Engineer: Which surface of the target, an alpha/beta hydrolase, does this nanobody cover? These are the sequences.

Target: MSILNVLISRDQLVVAVDTLAEDALTGSHSAGAKMLLIPQHNVLLATRGGAQFFLKIYELVLQASFRADFSIEKLSAEMGSVMDQLWPNYERAAAEADLPIEQLGTEIILGGWSSGSGRMMATAYAKSDSRCPTTVQPIGGQFASPGDPLKGVAPSMLQADLMTAGRLQAHYLNEQMGRQVAGGRLLIGFLQQGQAVVKDLGPI

Starting nanobody: EVQLVESGGGVVQPGGSLRLSCVASRIFSSGDPMAWYRQTPGNQRDWLATIPYGGITQYADSVKGRFTVSRDNAKNTVYLQMNSLRPEDTALYYCRDFFFSYWGQGTLVTVSS

Folding the sequences together gives this model.
């Protein structure tokens, strides 16, 4: 479990994630990187759920980023199908590692600048098992997981407001689950045309 | 820990309608996609429909146009509206959060003339 907060406007994208990671077999906590950049293309990937599938997707996107026809539009259009094609191998590897297949659920945020449309794009993709197609959800405005603790809170890209939102989200999840499932530090990724940065905003 | 409880099943004639509900007992994660499945005896569970939090719903070809999934996040509830029911829709129906590890007991739908 993790928190995710995505804010998008025409010119800017902010993605906030927590750093708490939990070992699927032992329950041990650690710190995890849930956000990766391809800065030369103004592309950001973030994840909630299974880290191993996210790393495989990042690897393929990085390889694709060397091709002359790389674009956020093409990548966004293809990602769902790619995740469907890769999932059976991921399930098999997880079964061989004695991981519960029902706990593999993975959500990926793909964000980036579209030079073709002159705007930021962001899409959420989620996969849970081989029987169910990957979900594809274009993001306009805000996408938050969990979103309920942010109802009635105006969306804001200000760092102090992102911290407040992250703390509300982590508190909500931890209370609902009856244990710590979100926390550590808040990382934000910020994109605009010609700029991609990640910043650690501190503990949540 | 977290439980999903299906309800609304029953006996209905062909061409009839039913509305199934799926209620989360402790958490309805407002960012989690939710899906419906069904199972007939001796077969594996078949995927029927998926609803993300605020995105595009998806349907299996066998139910497209007849079934509609919706969600009420304030009530921690996902619904499956089933119209134009057929005898082959007779099954045990389950809901699932993409990140929960357990299946519930399901709710039985029987379509018979």
């Amino acid at each position: 479990m993790s928190i995710l907060n995505v804010l998008i406007s025409r010119d800017q994208l902010v993605v906030a994630v927590d750093t708490l990671a939990e070992d699927a077999l032992t329950g041990s906590h650690s710190a995890g990187a849930k956000m990766l950049l391809i800065p030369q293309h103004n592309v950001l990937l973030a994840t909630r759920g299974g880290a191993q599938f996210f790393l495989k997707i990042y690897e393929l996107v990085l390889q694709a980023s060397f091709r002359a026809d790389f674009s956020i539009e093409k990548l966004s259009a293809e990602m769902g199908s790619v995740m469907d094609q890769l999932w059976p191998n991921y399930e098999r590897a997880a079964a061989e590692a004695d991981l519960p297949i029902e706990q593999l659920g993975t959500e990926i945020i793909l964000g980036g600048w579209s030079s073709g449309s002159g705007r930021m794009m962001a899409t959420a993709y989620a996969k849970s098992d081989s029987r169910c197609p990957t979900t594809v959800q274009p993001i306009g405005g805000q996408f938050a997981s969990p979103g309920d603790p942010l109802k009635g809170v105006a969306p804001s890209m200000l760092q102090a407001d992102l911290m407040t939102a992250g703390r509300l989200q982590a508190h909500y999840l931890n209370e609902q689950m009856g244990r710590q499932v979100a926390g550590g530090r808040l990382l934000i990724g910020f994109l605009q045309q010609g700029q991609a940065v990640v910043k650690d905003l501190g503990p949540i | 820990e977290v439980q999903l409880v299906e309800s609304g099943g029953g006996v209905v004639q062909p061409g009839g309608s039913l509305r199934l509900s799926c209620v989360a007992s402790r958490i309805f994660s407002s960012g989690d996609p939710m899906a419906w499945y069904r199972q007939t005896p001796g077969n594996q569970r078949d995927w029927l429909a998926t609803i993300p939090y605020g995105g595009i719903t998806q349907y299996a070809d066998s139910v497209k146009g007849r079934f509609t999934v919706s969600r009420d996040n304030a009530k921690n509830t996902v619904y499956l509206q089933m119209n134009s029911l057929r005898p082959e829709d007779t099954a045990l129906y389950y809901c699932r959060d993409f990140f929960f590890s357990y299946w519930g007991q399901g709710t039985l739908v029987t379509v018979s003339s």

Analyst: It covers a patch of strands and loops with a helix at the edge. Numbering runs sequentially along each chain, with no antibody scheme. In CDR3, binder F98 lies against target A126, K127, S128, C132 and T135, and binder F99 against target R48 and the stretch around T106. In CDR1, binder D32 forms a salt bridge with target R48. Every structure here is predicted, and every verdict on binding comes from scoring those models, with nothing measured.

Engineer: What does F98Q do?

Analyst: The predicted effect is strongly negative. The phenylalanine fills its site between target A126 and T135, whereas glutamine leaves the nanobody without a reliable pose. A flexible, polar side chain probably cannot replace that broad nonpolar ring.

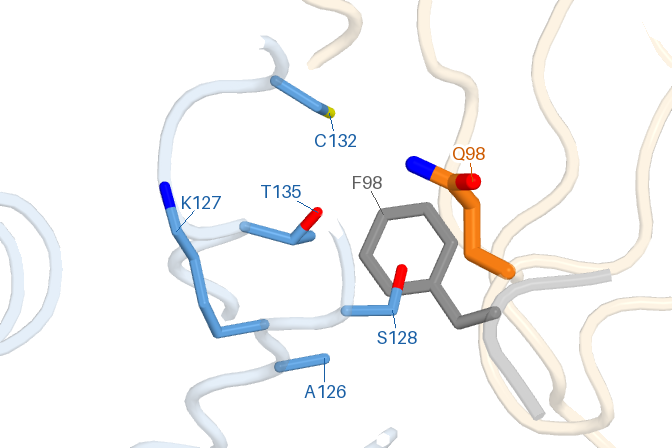
F98Q beside target A126, K127, S128, C132 and T135, with the old side chain gray, the new one orange and target residues blue. Only one of the repeated predictions is pictured each time, with dashes for its possible hydrogen bonds; the description keeps to bonds found in a majority of the models.

Engineer: And G31L/S101E?

Analyst: This mutant scores far below the start. Binder G31 only grazes the target near R48 and F143 to S145, and binder S101 rests on target Q103. The mutant has no dependable pose to inspect. The new glutamate might repel target E102, but the two mutations cannot be separated.

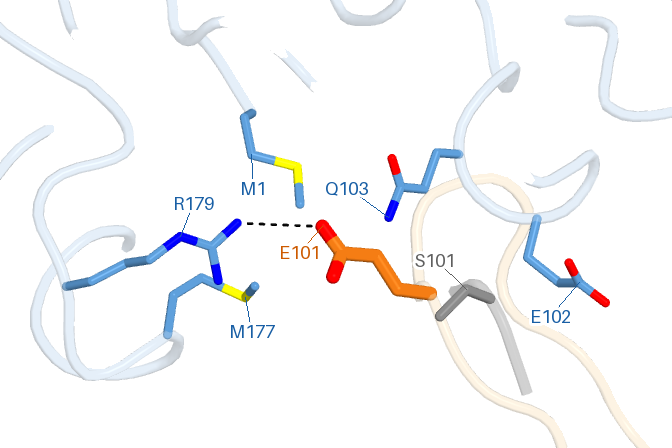
S101E with target M1, E102, Q103, M177 and R179.

Engineer: How does S29N/S101G fare?

Analyst: It scores above the start and becomes the working design. The light touch at binder 29 moves from target S145 to G147 and D148, while G101 gives up the packing on target Q103. The clearer gains are at target E102, which now forms a salt bridge with binder R96 and hydrogen bonds and packs with binder W103. Glycine may let CDR3 settle closer, though either mutation could be responsible.

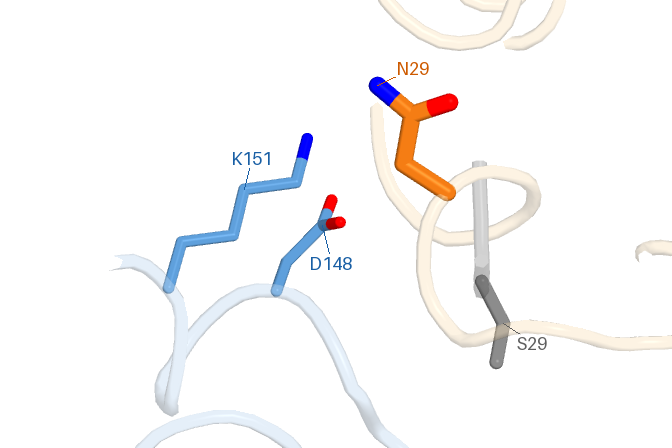
S29N near target D148 and K151, with the old binder laid onto the new pose.

Engineer: What about T50E/F98Y?

Analyst: The predicted effect is negative, and large. Binder T50 in CDR2 skims target C132 and T135, which F98 also contacts, and the mutant cannot be placed with confidence. Adding a charge and a hydroxyl to this snug area may be costly, but I cannot say that tyrosine alone would fail.

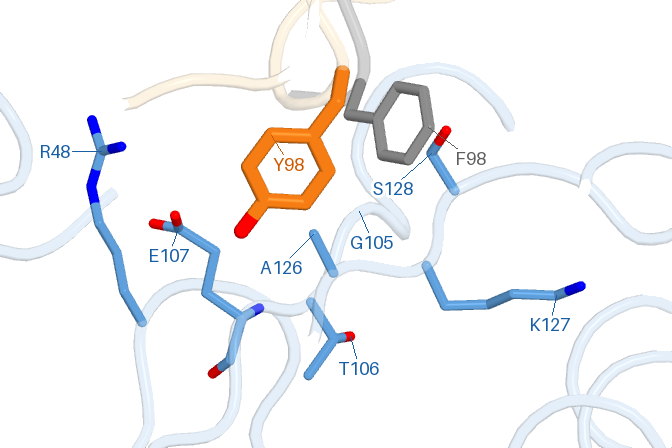
F98Y among target R48, G105 to E107 and A126 to S128.

Engineer: What happens with F28Y/G31Y in CDR1?

Analyst: The predicted effect is positive, so both join the working design. Neither position has a steady contact beforehand. Y31 now hydrogen bonds to the backbone of target Q142 and packs on Q142, F143, A144 and G147, while Y28 just brushes target D148 and Y172. Binder F100 loses its packing on target M177. The extra surface covered by Y31 is the likelier benefit, though it is not isolated.

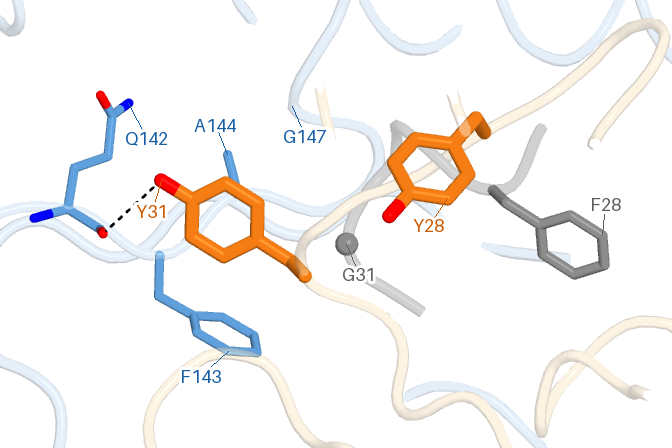
G31Y and F28Y with target Q142, F143, A144 and G147.

Engineer: And D32L/F98K?

Analyst: That falls far below the working design. Leucine cannot keep the salt bridge to target R48, and lysine brings a charge into the site the F98 ring fills. No credible pose emerges, and either loss might be enough.

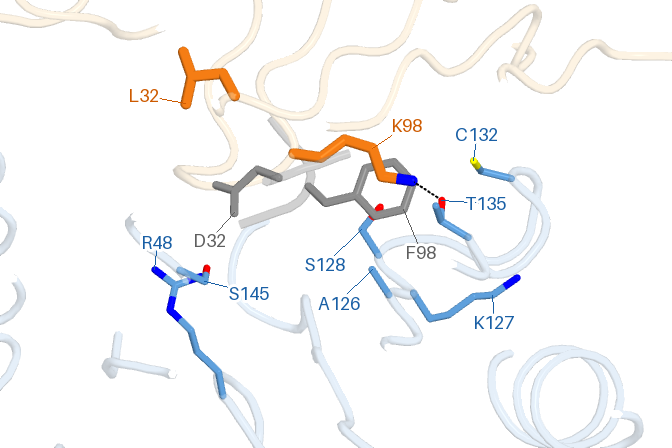
F98K and D32L with target R48, A126 to S128, C132, T135 and S145.

Engineer: What if Y28N/N29Y swaps those neighbours?

Analyst: It scores below the working design. N28 gains a hydrogen bond and packing with target D148, but Y29 holds nothing steadily. By now N29 hydrogen bonds to target S145 and the G147 backbone and packs on P146, so a small polar residue seems to suit that loop. The salt bridge from binder R96 to target E102 also goes, along with some packing by binder Y31 and P33.

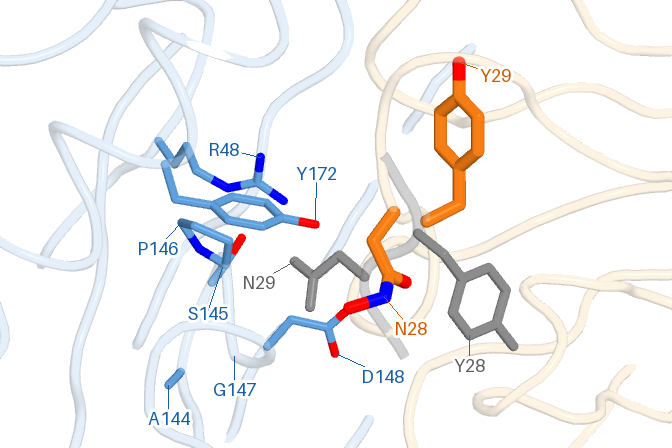
Y28N and N29Y with target R48, A144 to D148 and Y172.

Engineer: How about D32S/F100D?

Analyst: Here the predicted effect is negative. Serine still hydrogen bonds to target R48, but without the charge pairing. In CDR3, F100 packs on target M1, whereas aspartate only grazes target E102, a like charge. CDR1 picks up contacts elsewhere, which apparently do not make up for these losses.

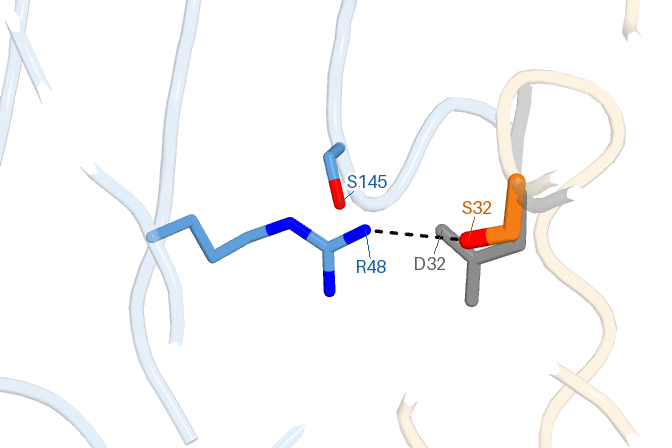
D32S beside target R48 and S145.

Engineer: And D32E/F99L?

Analyst: The mutant scores below the working design. E32 keeps the charge yet loses the bridge to target R48, suggesting that aspartate's length matters. L99 still packs on target G105 and E107 but no longer on R48 and T106. Both mutations thus withdraw from the same arginine.

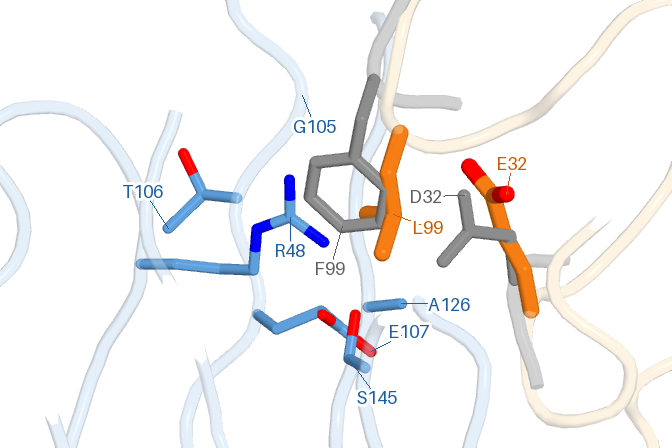
F99L and D32E with target R48, G105 to E107, A126 and S145.

Engineer: What does Y102R do?

Analyst: The predicted effect is about neutral, and the working design stays. Neither side chain at this CDR3 position contacts the target steadily. Elsewhere, binder I27 and S30 gain hydrogen bonds while binder P33 and Y37 lose packing, with no net benefit.

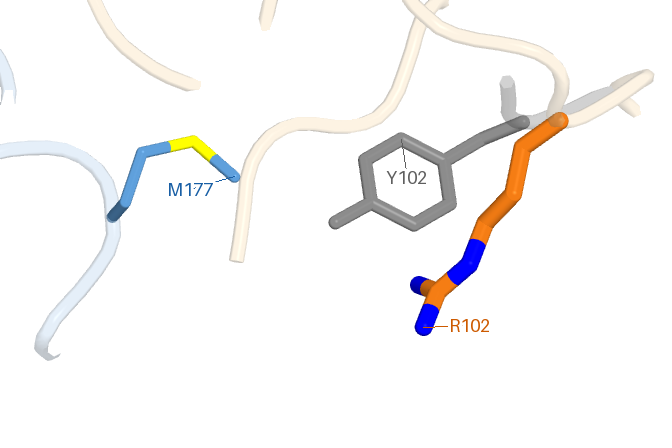
Y102R with target M177.

Engineer: And G55D, in CDR2?

Analyst: It scores level with the working design and is not kept. The glycine just skims target V136 and Q137, and D55 hydrogen bonds to Q137 through its own backbone, so the new charge finds no partner. Hydrogen bonds gained in CDR1 come with lost packing at binder Y31 and P33.

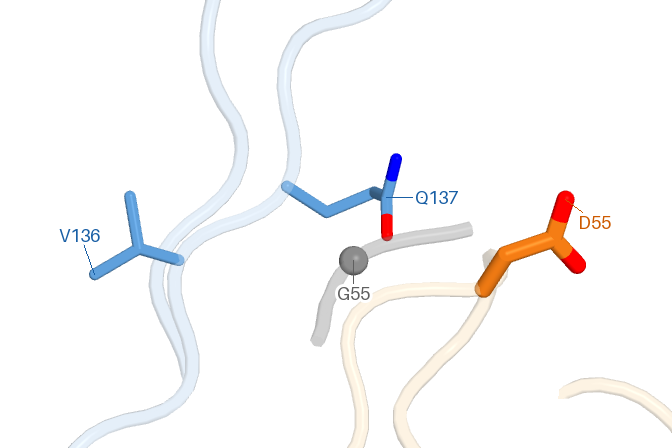
G55D next to target V136 and Q137.

Engineer: What comes of Y31P/P33A?

Analyst: A strongly negative predicted effect. The mutant removes the tyrosine lying along target Q142 to A144 and the proline resting on target A126 and T135, and its pose is uncertain. Moving a proline may also reshape CDR1 on both sides of D32.

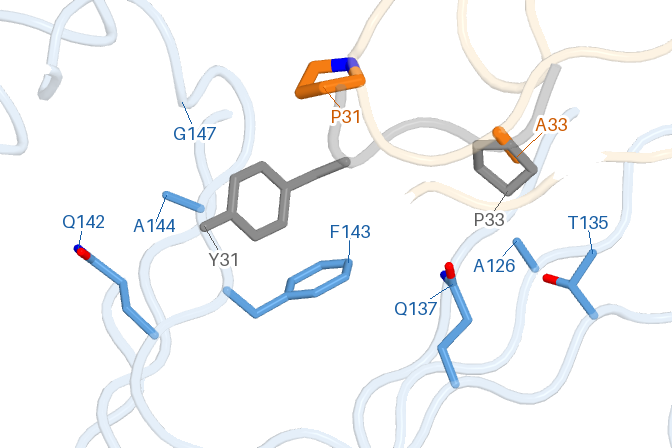
Y31P and P33A laid onto the earlier design's pose, with target A126, T135, Q137, Q142 to A144 and G147.

Engineer: How does G54L/F99L compare?

Analyst: It comes out below the working design. In CDR2, L54 keeps the glycine's backbone hydrogen bond to target Q137 and adds packing on Q137 and I139. L99 holds target T106 and E107 but lets go of R48 and G105. The shrunken contact at 99 looks like the cost, though this pair alone cannot establish that.

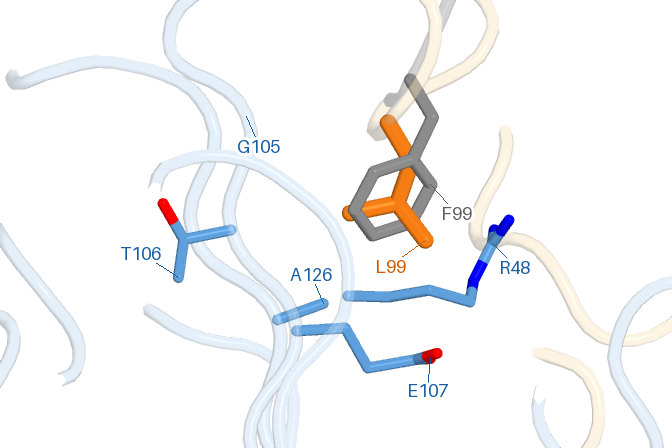
F99L with target R48, G105 to E107 and A126.

Engineer: And R26T/I27L?

Analyst: The predicted effect is negative. Binder 26 only brushes target Y172 and Q176 either way. I27 packs along the target helix on Y172, Q176 and M177, while leucine keeps only Q176, so isoleucine's branching may fit better. Binder S30 gains a hydrogen bond to target D148, but binder R96 loses its bridge to E102.

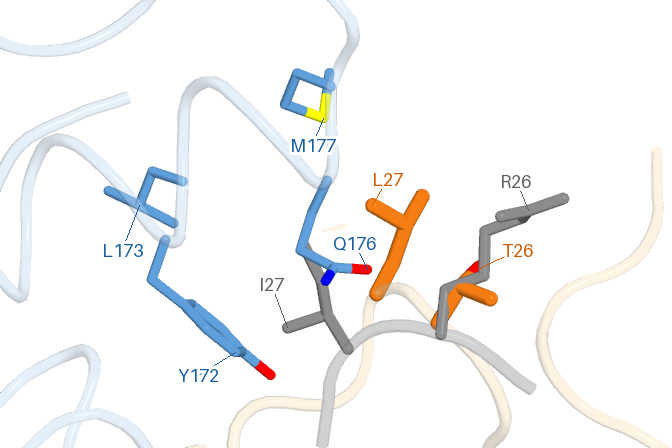
I27L and R26T against target Y172, L173, Q176 and M177.

Engineer: What about F98Q/G101S?

Analyst: It scores far below the working design. Q98 makes a backbone hydrogen bond to target S128 but none of the ring's packing. S101 presses on target E102, which loses its salt bridge with binder R96 and its hydrogen bond with W103. Binder D32 also ends up near the like charge of target E107. Given its earlier result alone, F98Q probably explains much of the drop.

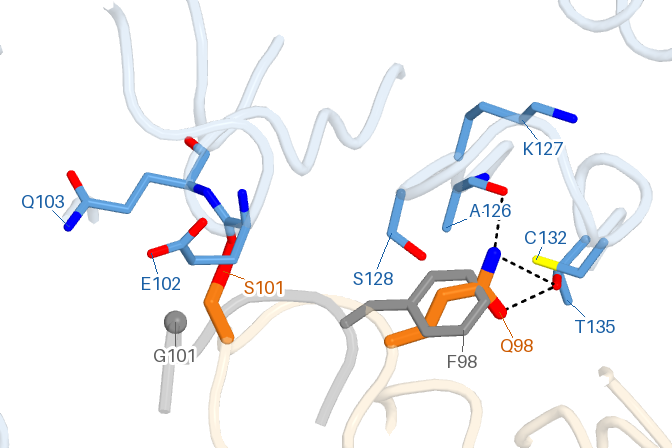
F98Q and G101S with target E102, Q103, A126 to S128, C132 and T135.

Engineer: And Y28F/Y31H?

Analyst: The predicted effect is roughly nil, so both tyrosines stay. F28 remains peripheral, near target Y172. H31 trades the tyrosine's packing and hydrogen bond for a bond to the target A144 backbone, while binder F100 regains target M177 and binder R26 bonds to the Q176 backbone. Tyrosine's particular contacts at 31 therefore appear replaceable.

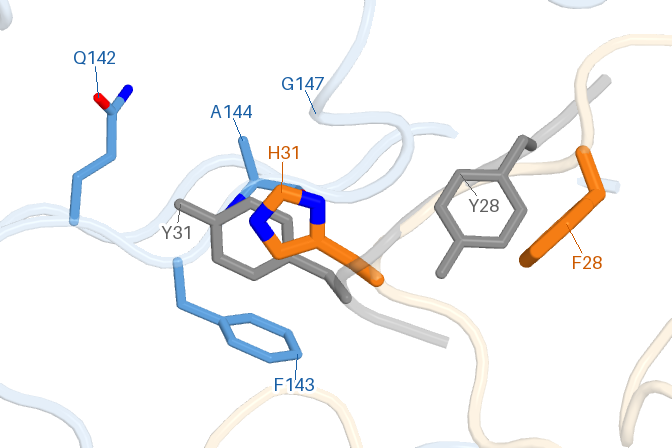
Y31H and Y28F with target Q142, F143, A144 and G147.

Engineer: What does G54L do by itself?

Analyst: It scores above the working design and is carried forward. Leucine keeps the backbone bond to target Q137 and packs on Q137, I139 and F143, plausibly covering nonpolar surface that glycine leaves open. Binder S30 gains hydrogen bonds to target D148, although binder Y31 leaves F143 and A144 and binder I27 stops packing on Q176. This also points to F99L as the liability in G54L/F99L.

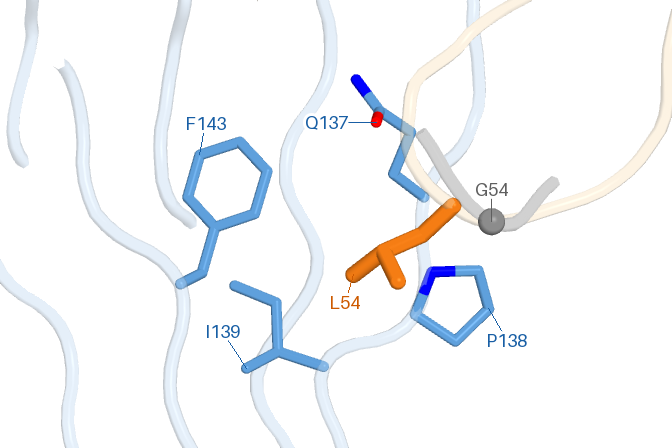
G54L against target Q137, P138, I139 and F143.

Engineer: And Y28F/P33V?

Analyst: The predicted effect is negative. Position 28 stays marginal, and valine packs on target T135 as proline does. However, binder D32 loses its bridge to target R48, binder P52 leaves T135 and binder L54 leaves F143, despite renewed packing by binder I27 and Y31. Since Y28F is tolerated alongside Y31H, I suspect that proline's rigidity helps position D32.

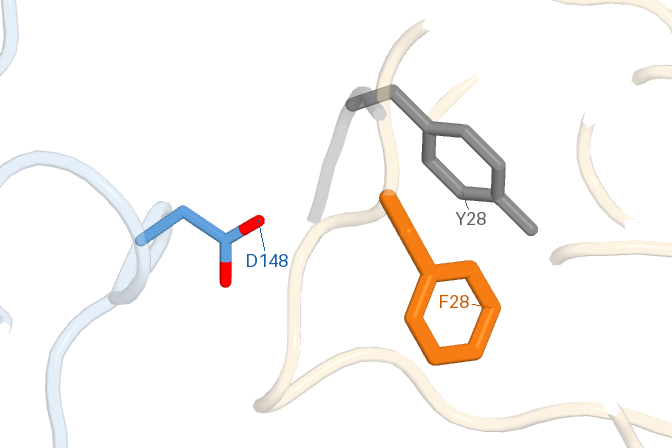
Y28F near target D148, with the old binder laid onto the new pose.

Engineer: Which design is best overall?

Analyst: The one carrying F28Y/S29N/G31Y/G54L/S101G. It scores far above the start, and its predicted interface is confident.

Final nanobody: EVQLVESGGGVVQPGGSLRLSCVASRIYNSYDPMAWYRQTPGNQRDWLATIPYLGITQYADSVKGRFTVSRDNAKNTVYLQMNSLRPEDTALYYCRDFFFGYWGQGTLVTVSS

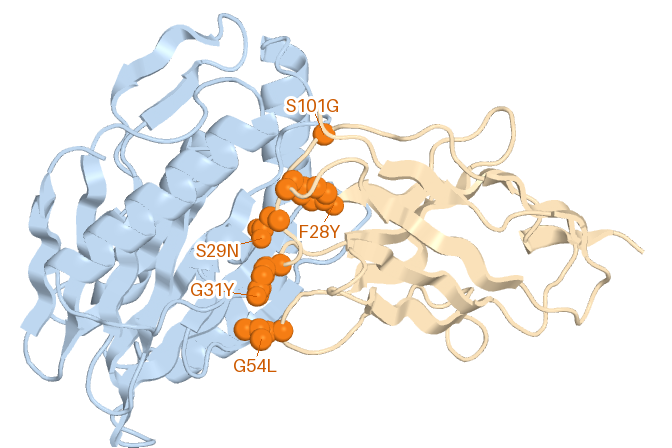
The final complex, with the target pale blue, the binder pale orange and side chains that differ from the start as orange spheres.

Engineer: So what does this target want from a binder?

Analyst: The predictions favor phenylalanine at binder 98, packed between target A126 and T135, and at 99, against target R48 and G105 to E107. They favor aspartate at binder 32 to pair with R48, with proline beside it. Around that core, they favor nonpolar leucine at binder 54 against target I139 and F143. With less certainty, since these come from paired mutations, they favor isoleucine at 27, asparagine at 29 for the target S145 to G147 loop, a ring at 31, phenylalanine at 100, and glycine at 101, where binder R96 and W103 close on target E102. Binder Y37 and W47 add framework contacts with target D129 and R131 to P133 throughout the improvement from start to finish, while 55 and 102 tolerate the charges tried without benefit.

The changes to avoid are polar or charged replacements at binder 98, a smaller side chain at 99, anything that breaks the salt bridge to target R48, and probably acidic side chains near target E102.